The target is the putative mRNA interferase YoeB from Herbaspirillum.

Target sequence: MKLLMTPMAQEDFAFWRRQDGELARRIARLLRRLRDGDSLPAQQVSALPLRLQGLSSVRLNAEHRLVFERLRGRIVVHQCRFHY

Starting nanobody, numbered sequentially along the chain: QVQLQESGGGLVQAGGSLRLSCAASGRTDSIRKMGWFRQAPGKEREFVATVHVFFDLTVYADFVKGRFTLSRDNAKNMVYLQMNSLKPEDTAVYYCGALALVDRNGKPVLDTYWGQGTQVTVSS

All structures and changes in binding described here are computed, not measured.

## Phe54Arg

The binder's Phe54, in CDR2, rests against target Thr6 and Pro7. Which is predicted to bind more tightly, Phe54Arg or the starting design, our first template?

The template is. Arginine keeps only the Pro7 contact, and a flexible, charged side chain probably covers this patch less well than a ring.

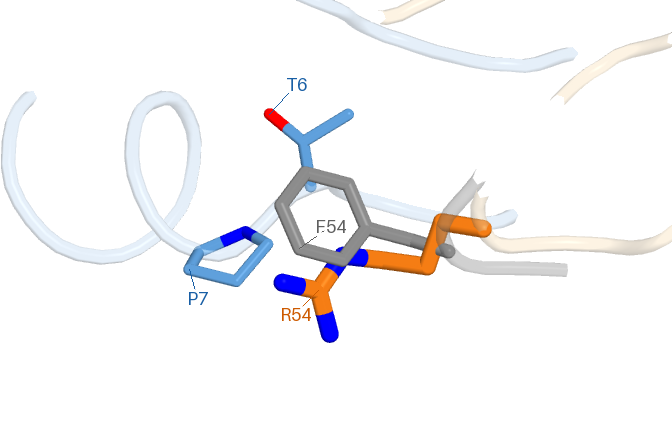
Phe54Arg beside target Thr6 and Pro7, with the old side chain gray, the new one orange and target residues blue. Each close-up shows one of several predicted models, with close polar atoms joined by dashes; only those that persist from model to model count as bonds in the text.

## Lys33Tyr, His52Leu and Val59Leu

In CDR1, binder Lys33 touches target Leu52, hydrogen-bonds to the Gln53 backbone and forms a salt bridge with Glu69. In CDR2, His52 hydrogen-bonds to that glutamate and touches target Leu71 and Val76, while Val59 meets Leu71. Do these edits improve predicted binding?

No, it declines sharply, and the binder cannot be placed reliably. Removing both partners of Glu69 may be responsible, though the edits are not separated.

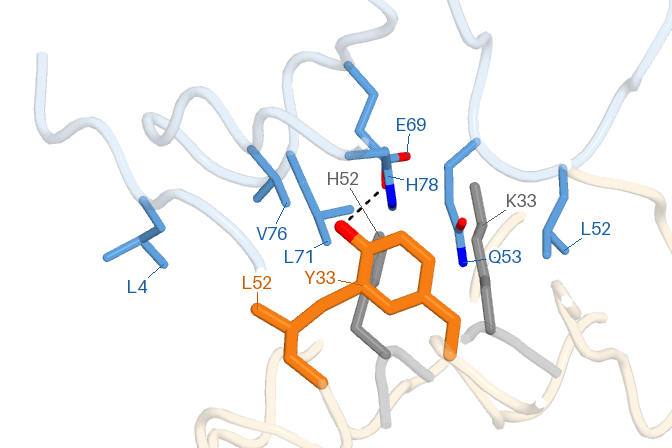
Lys33Tyr and His52Leu near target Leu52, Gln53, Glu69, Leu71 and Val76.

## Arg32His

Binder Arg32, in CDR1, has no stable contact with the target. Would ordering Arg32His give me a better binder?

Yes, a far better one is predicted, and it becomes the template. Histidine lies against target Thr6 and His78 and hydrogen-bonds to the latter. Binder Lys33 also reaches His78, and Phe55 reaches Met5. The compact, polar ring seems to fit where arginine could not settle.

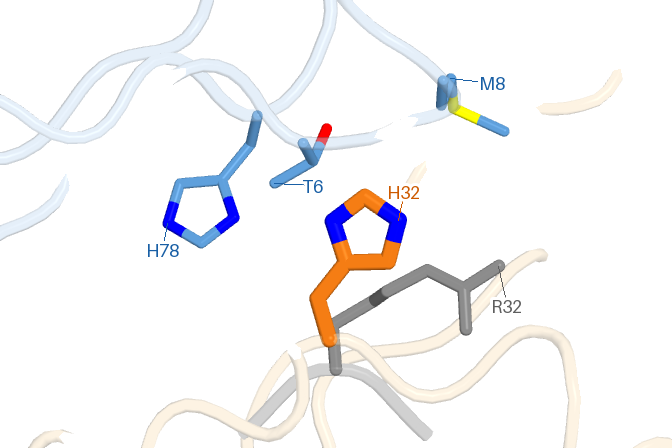
Arg32His with target Thr6, Met8 and His78.

## Phe55Asp, Leu57Asp and Val59Gln

In CDR2, Phe55 covers target Leu4, Met5, Thr6 and Val76, Leu57 touches Leu71 and Arg74, and Val59 grazes Leu71. Gain, loss or no change from these edits?

A predicted loss. Both aspartates form salt bridges with target Arg74, and Gln59 rests on Leu71, but the phenylalanine's broad coverage disappears. Exposed charge pairs probably cannot repay the lost hydrophobic contact.

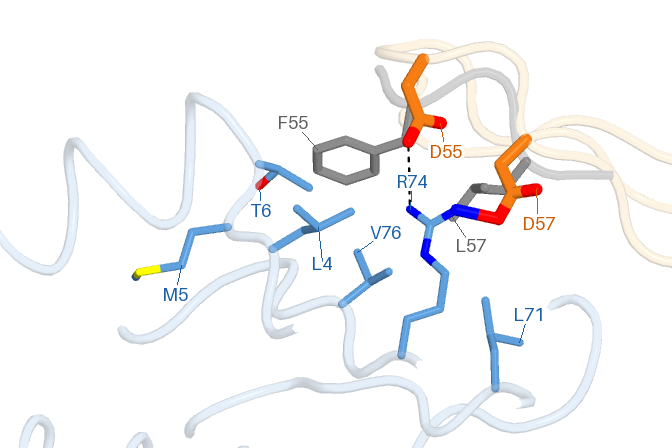
Phe55Asp and Leu57Asp near target Leu4, Met5, Thr6, Leu71, Arg74 and Val76.

## Thr112Asp

Binder Thr112, in CDR3, touches target Leu52 and hydrogen-bonds to the Leu50 backbone. Could Thr112Asp weaken the interaction?

Unlikely; predicted binding stays similar, and the template is kept. Aspartate leans on target Arg51 and bonds to the backbone of Arg51 and Leu52, apparently an even trade.

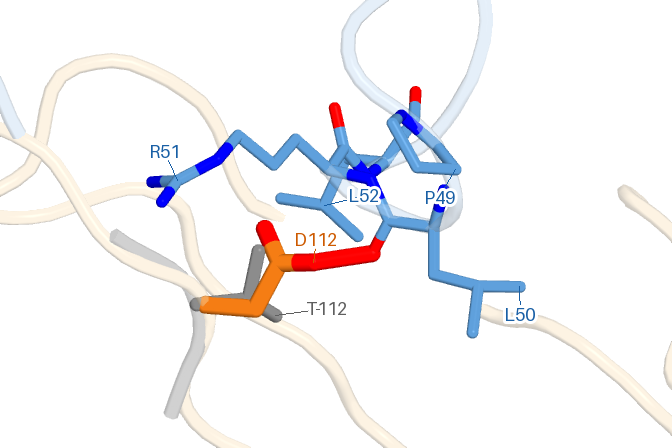
Thr112Asp beside target Leu50, Arg51 and Leu52.

## Lys107Arg

Binder Lys107, in CDR3, lies against target Phe82. Is Lys107Arg worth it?

Not for binding; no change is expected. Arginine keeps Phe82 and adds a hydrogen bond to the target's Glu63 backbone, which may be little better than bonding to water.

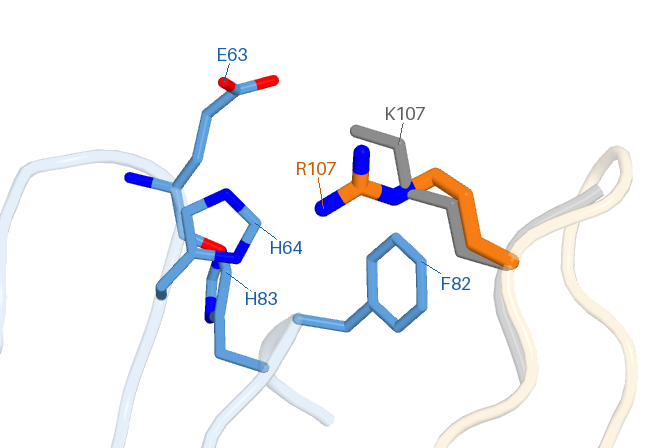
Lys107Arg with target Glu63, Phe82 and His83.

## Lys107Trp

Lys107Trp puts a large ring in place of the same lysine beside target Phe82. Which should bind more tightly, this design or the template?

Neither; they look equivalent in the prediction. Tryptophan touches target Glu63, Phe82 and His83, but the wider contact brings no evident benefit, suggesting a tolerant position.

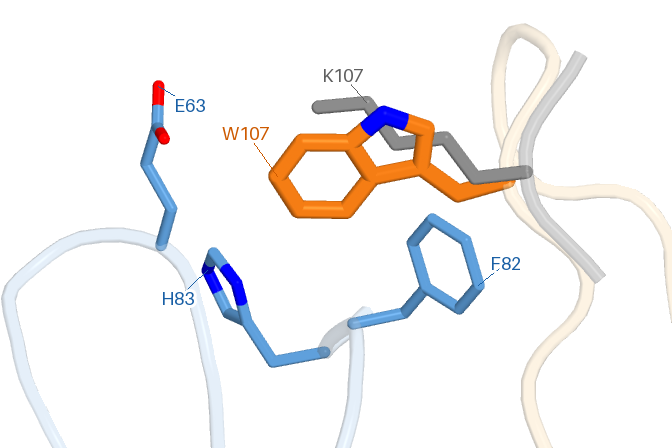
Lys107Trp with target Glu63, Phe82 and His83.

## His32Tyr, Val59Tyr and Leu110Asp

Binder His32 contacts target Thr6 and His78, and Val59 brushes Leu71. In CDR3, Leu110 touches His78 and bonds through its backbone to Gln79. Does this design improve predicted binding?

No, it falls steeply, with no dependable binding position. Tyrosine may crowd the histidine's site, or aspartate may be costly to bury; the blame cannot be assigned.

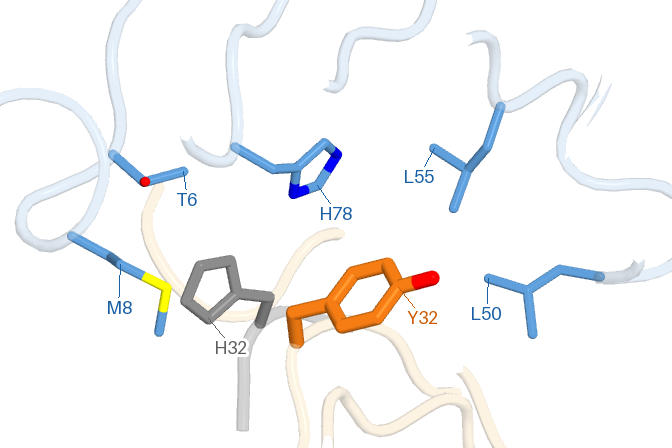
His32Tyr near target Thr6, Met8 and His78.

## Phe54Tyr, Ala98Pro and Leu101Phe

Binder Phe54 sits on target Thr6 and Pro7. In CDR3, Ala98 skims target Leu52 and Leu101 touches Met8. Would these edits give me a better binder?

No, a much worse one is predicted, without a convincing complex. Proline could distort the base of CDR3, although either new aromatic side chain might also fit badly.

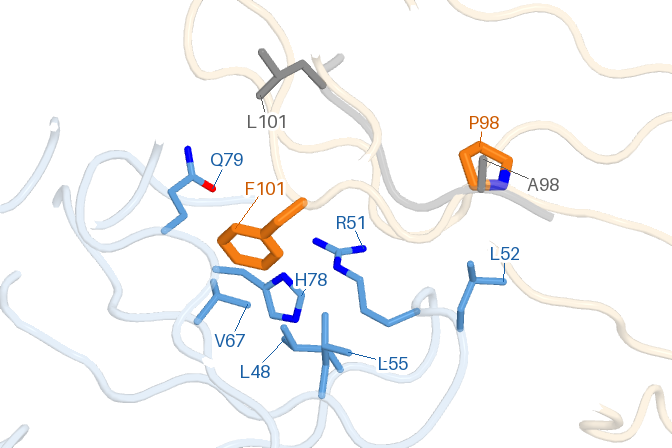
Leu101Phe and Ala98Pro, laid onto the earlier design's pose, near target Arg51, Leu52, Leu55 and His78.

## Lys33Asn

Binder Lys33 pairs with target Glu69, bonds to the backbone of Leu52 and Gln53, and touches His78. Gain, loss or no change from Lys33Asn?

A large predicted loss: this edit alone leaves the binder's placement uncertain. Short, neutral asparagine probably cannot span those partners or balance the glutamate's charge. Losing this lysine may also explain the result for the design containing Lys33Tyr.

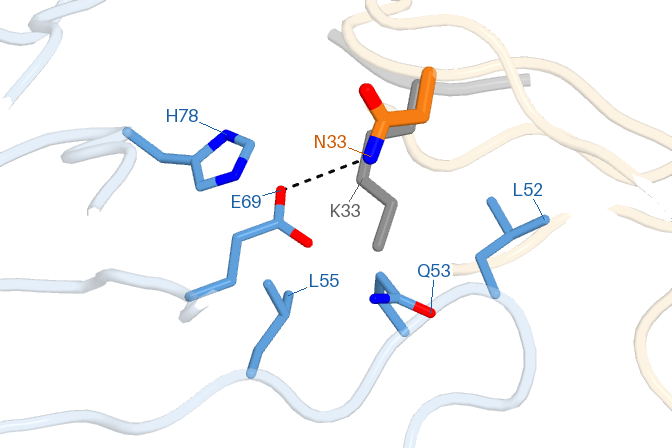
Lys33Asn with target Leu52, Gln53, Glu69 and His78.

## Leu99Gly

Binder Leu99, in CDR3, nestles against target Leu55. Could Leu99Gly weaken the interaction?

Yes, weaker binding is predicted. Glycine only grazes target Leu52, and binder Lys33 loses packing against Glu69 and His78. The leucine likely fills a hydrophobic space and supports the lysine.

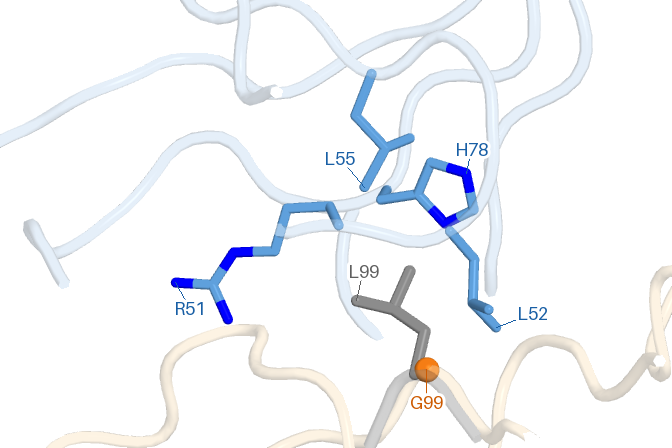
Leu99Gly near target Leu52, Leu55 and His78.

## Phe54Trp, Leu99Glu and Leu101Ala

Binder Phe54 covers target Thr6 and Pro7, Leu99 meets Leu55, and Leu101 meets Met8. Is changing all three worth it?

Probably not; predicted binding drops heavily, and no trustworthy arrangement emerges. A charge in Leu99's hydrophobic setting is a plausible cause, but the other edits may contribute.

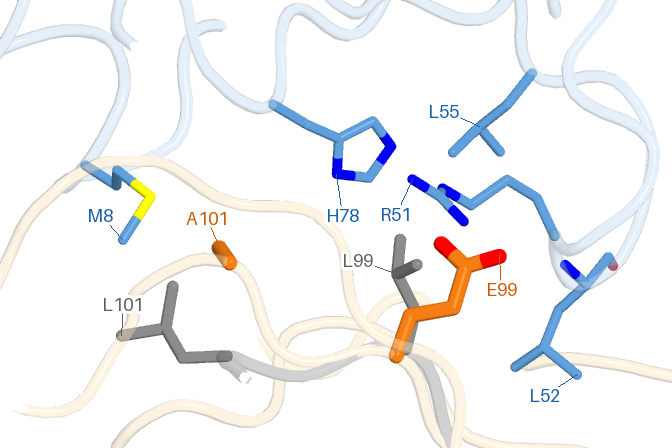
Leu99Glu and Leu101Ala, laid onto the earlier design's pose, near target Met8, Leu52 and Leu55.

## Phe54Leu

Phe54Leu puts a smaller hydrophobic side chain in place of the ring on target Thr6 and Pro7. Which is predicted to bind more tightly, this design or the template?

The template is. Leucine retains only Thr6, and although CDR2 gains contacts elsewhere, binder His52 loses its hydrogen bond to target Glu69. Taken with Phe54Arg, this suggests the flat ring spans both residues and helps position the loop.

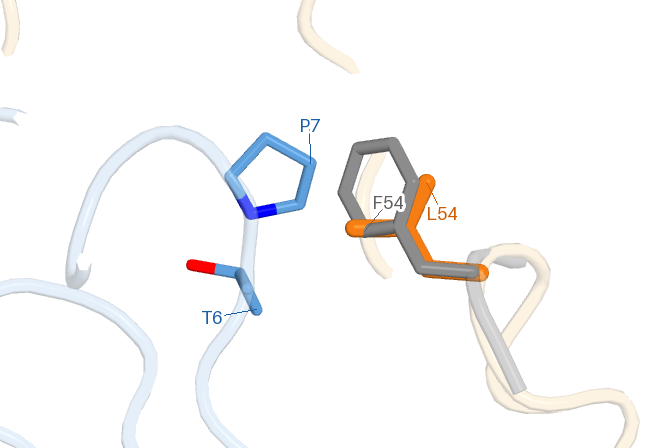
Phe54Leu beside target Thr6 and Pro7.

## Val109Gly

Binder Val109, in CDR3, contacts Phe82, His83 and Tyr84 at the target's C-terminus. Does Val109Gly improve predicted binding?

Yes, it improves, and this design becomes the template. Glycine makes only faint contact with target Gln79, His83 and Tyr84, so the contacts do not explain the gain. A freer backbone may let CDR3 settle more comfortably.

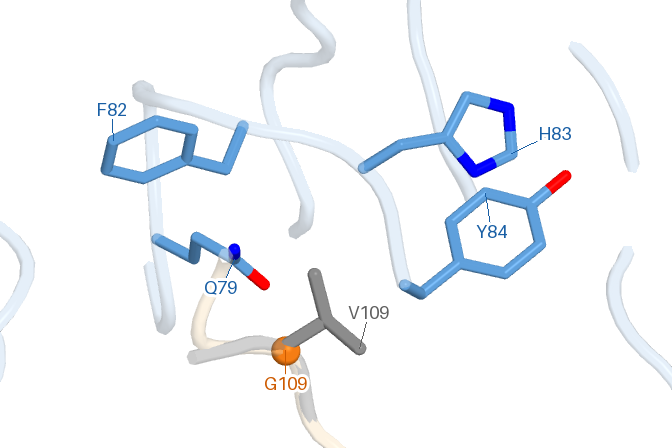
Val109Gly with target Gln79, Phe82, His83 and Tyr84.

## Thr112Asp with Gly109 in place

Binder Thr112 now hydrogen-bonds to target Gln53 and the Arg51 backbone. Would Thr112Asp give me a better binder on this template?

No, a worse one is predicted. Aspartate touches target Leu50 and Leu52 and bonds to the backbone of Arg51 and Leu52. However, binder Asp111 loses its salt bridge to Arg51, and binder Arg45 replaces Arg104 as a like charge nearby. That rearrangement may be why a previously neutral edit now costs something.

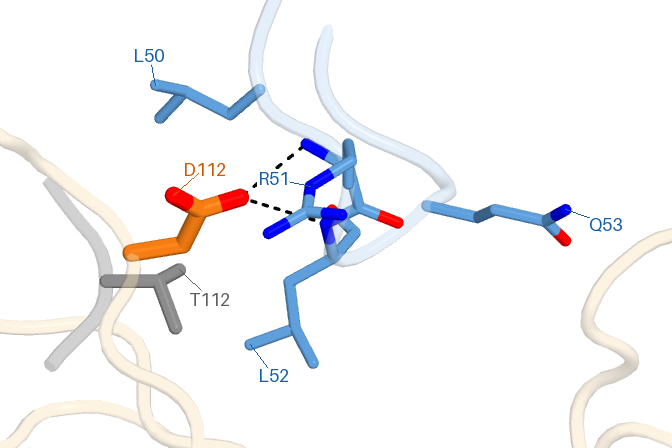
Thr112Asp beside target Leu50, Arg51, Leu52 and Gln53.

## His52Tyr, Lys107Arg and Thr112Asp

Binder His52 hydrogen-bonds to target Glu69 and touches Leu71 and Val76. Lys107 brushes Glu63 and Phe82, and Thr112 bonds to Arg51 and Gln53. Gain, loss or no change from the three together?

A predicted gain, and all three enter the template. Tyr52 keeps the histidine's contacts and adds packing on target Glu69 and His78. Arg107 rests on Phe82, Asp112 again grips the backbone of Arg51 and Leu52, and binder Asp62 pairs with target Arg72. Tyrosine is a plausible contributor, since neither other edit helps alone, but it is never tested separately.

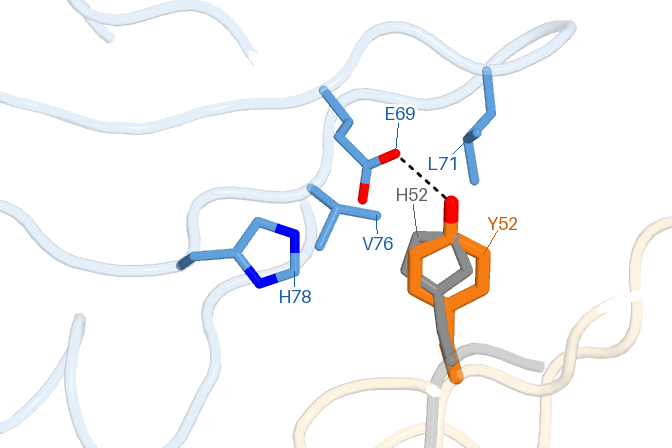
His52Tyr with target Glu69, Leu71, Val76 and His78.

## Leu101Val

Binder Leu101 touches target Met8. Could Leu101Val weaken the interaction?

Unlikely; it is predicted to strengthen it, and the edit is kept. Valine still meets Met8, while binder His32 gains contact with Met8 and Leu110 packs against Gln79. The shorter side chain may let its neighbors move closer.

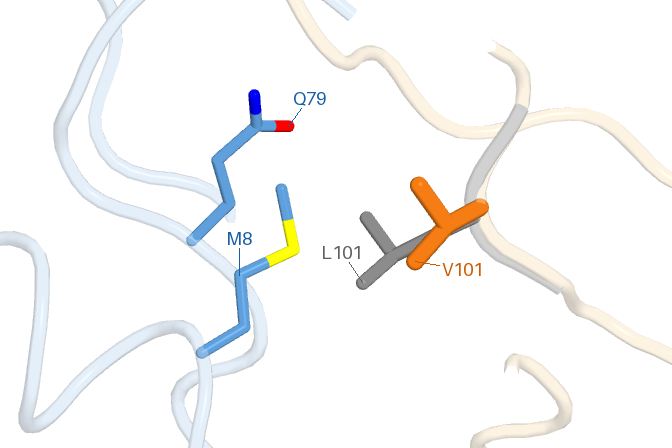
Leu101Val with target Met8 and Gln79.

## What the target asks of a binder

The best design carries Arg32His, His52Tyr, Leu101Val, Lys107Arg, Val109Gly and Thr112Asp, and is predicted to bind far better than the start.

Final sequence: QVQLQESGGGLVQAGGSLRLSCAASGRTDSIHKMGWFRQAPGKEREFVATVYVFFDLTVYADFVKGRFTLSRDNAKNMVYLQMNSLKPEDTAVYYCGALAVVDRNGRPGLDDYWGQGTQVTVSS

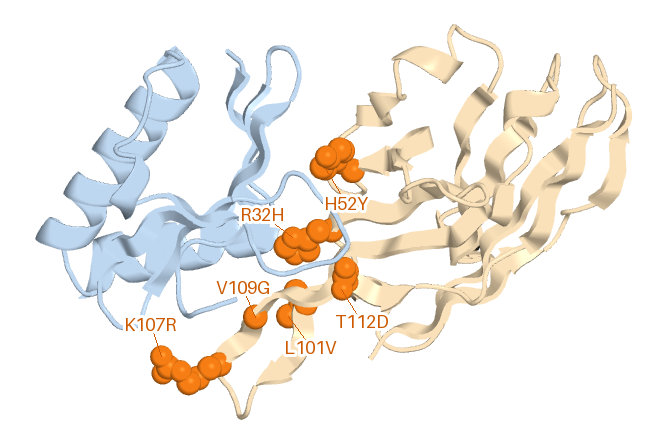
The final complex, with the target pale blue, the binder pale orange and side chains that differ from the start shown as orange spheres.

The predictions favor a polar core: binder His32 against target Thr6 and His78, a long, positive Lys33 paired with Glu69, and a hydrogen-bonding ring at position 52 facing that same glutamate. Around it they favor hydrophobic cover, with Phe54 on target Thr6 and Pro7, Phe55 along Leu4 to Thr6, Leu99 against Leu52 and Leu55, and a compact valine at 101 beside Met8.

Glycine is preferred to valine at binder position 109, position 107 tolerates several large side chains, and the effect of Asp112 depends on the surrounding sequence. The predictions argue against shortening Lys33, removing Leu99's side chain, replacing Phe54 with arginine or leucine, or trading CDR2's hydrophobic contacts for salt bridges to target Arg74.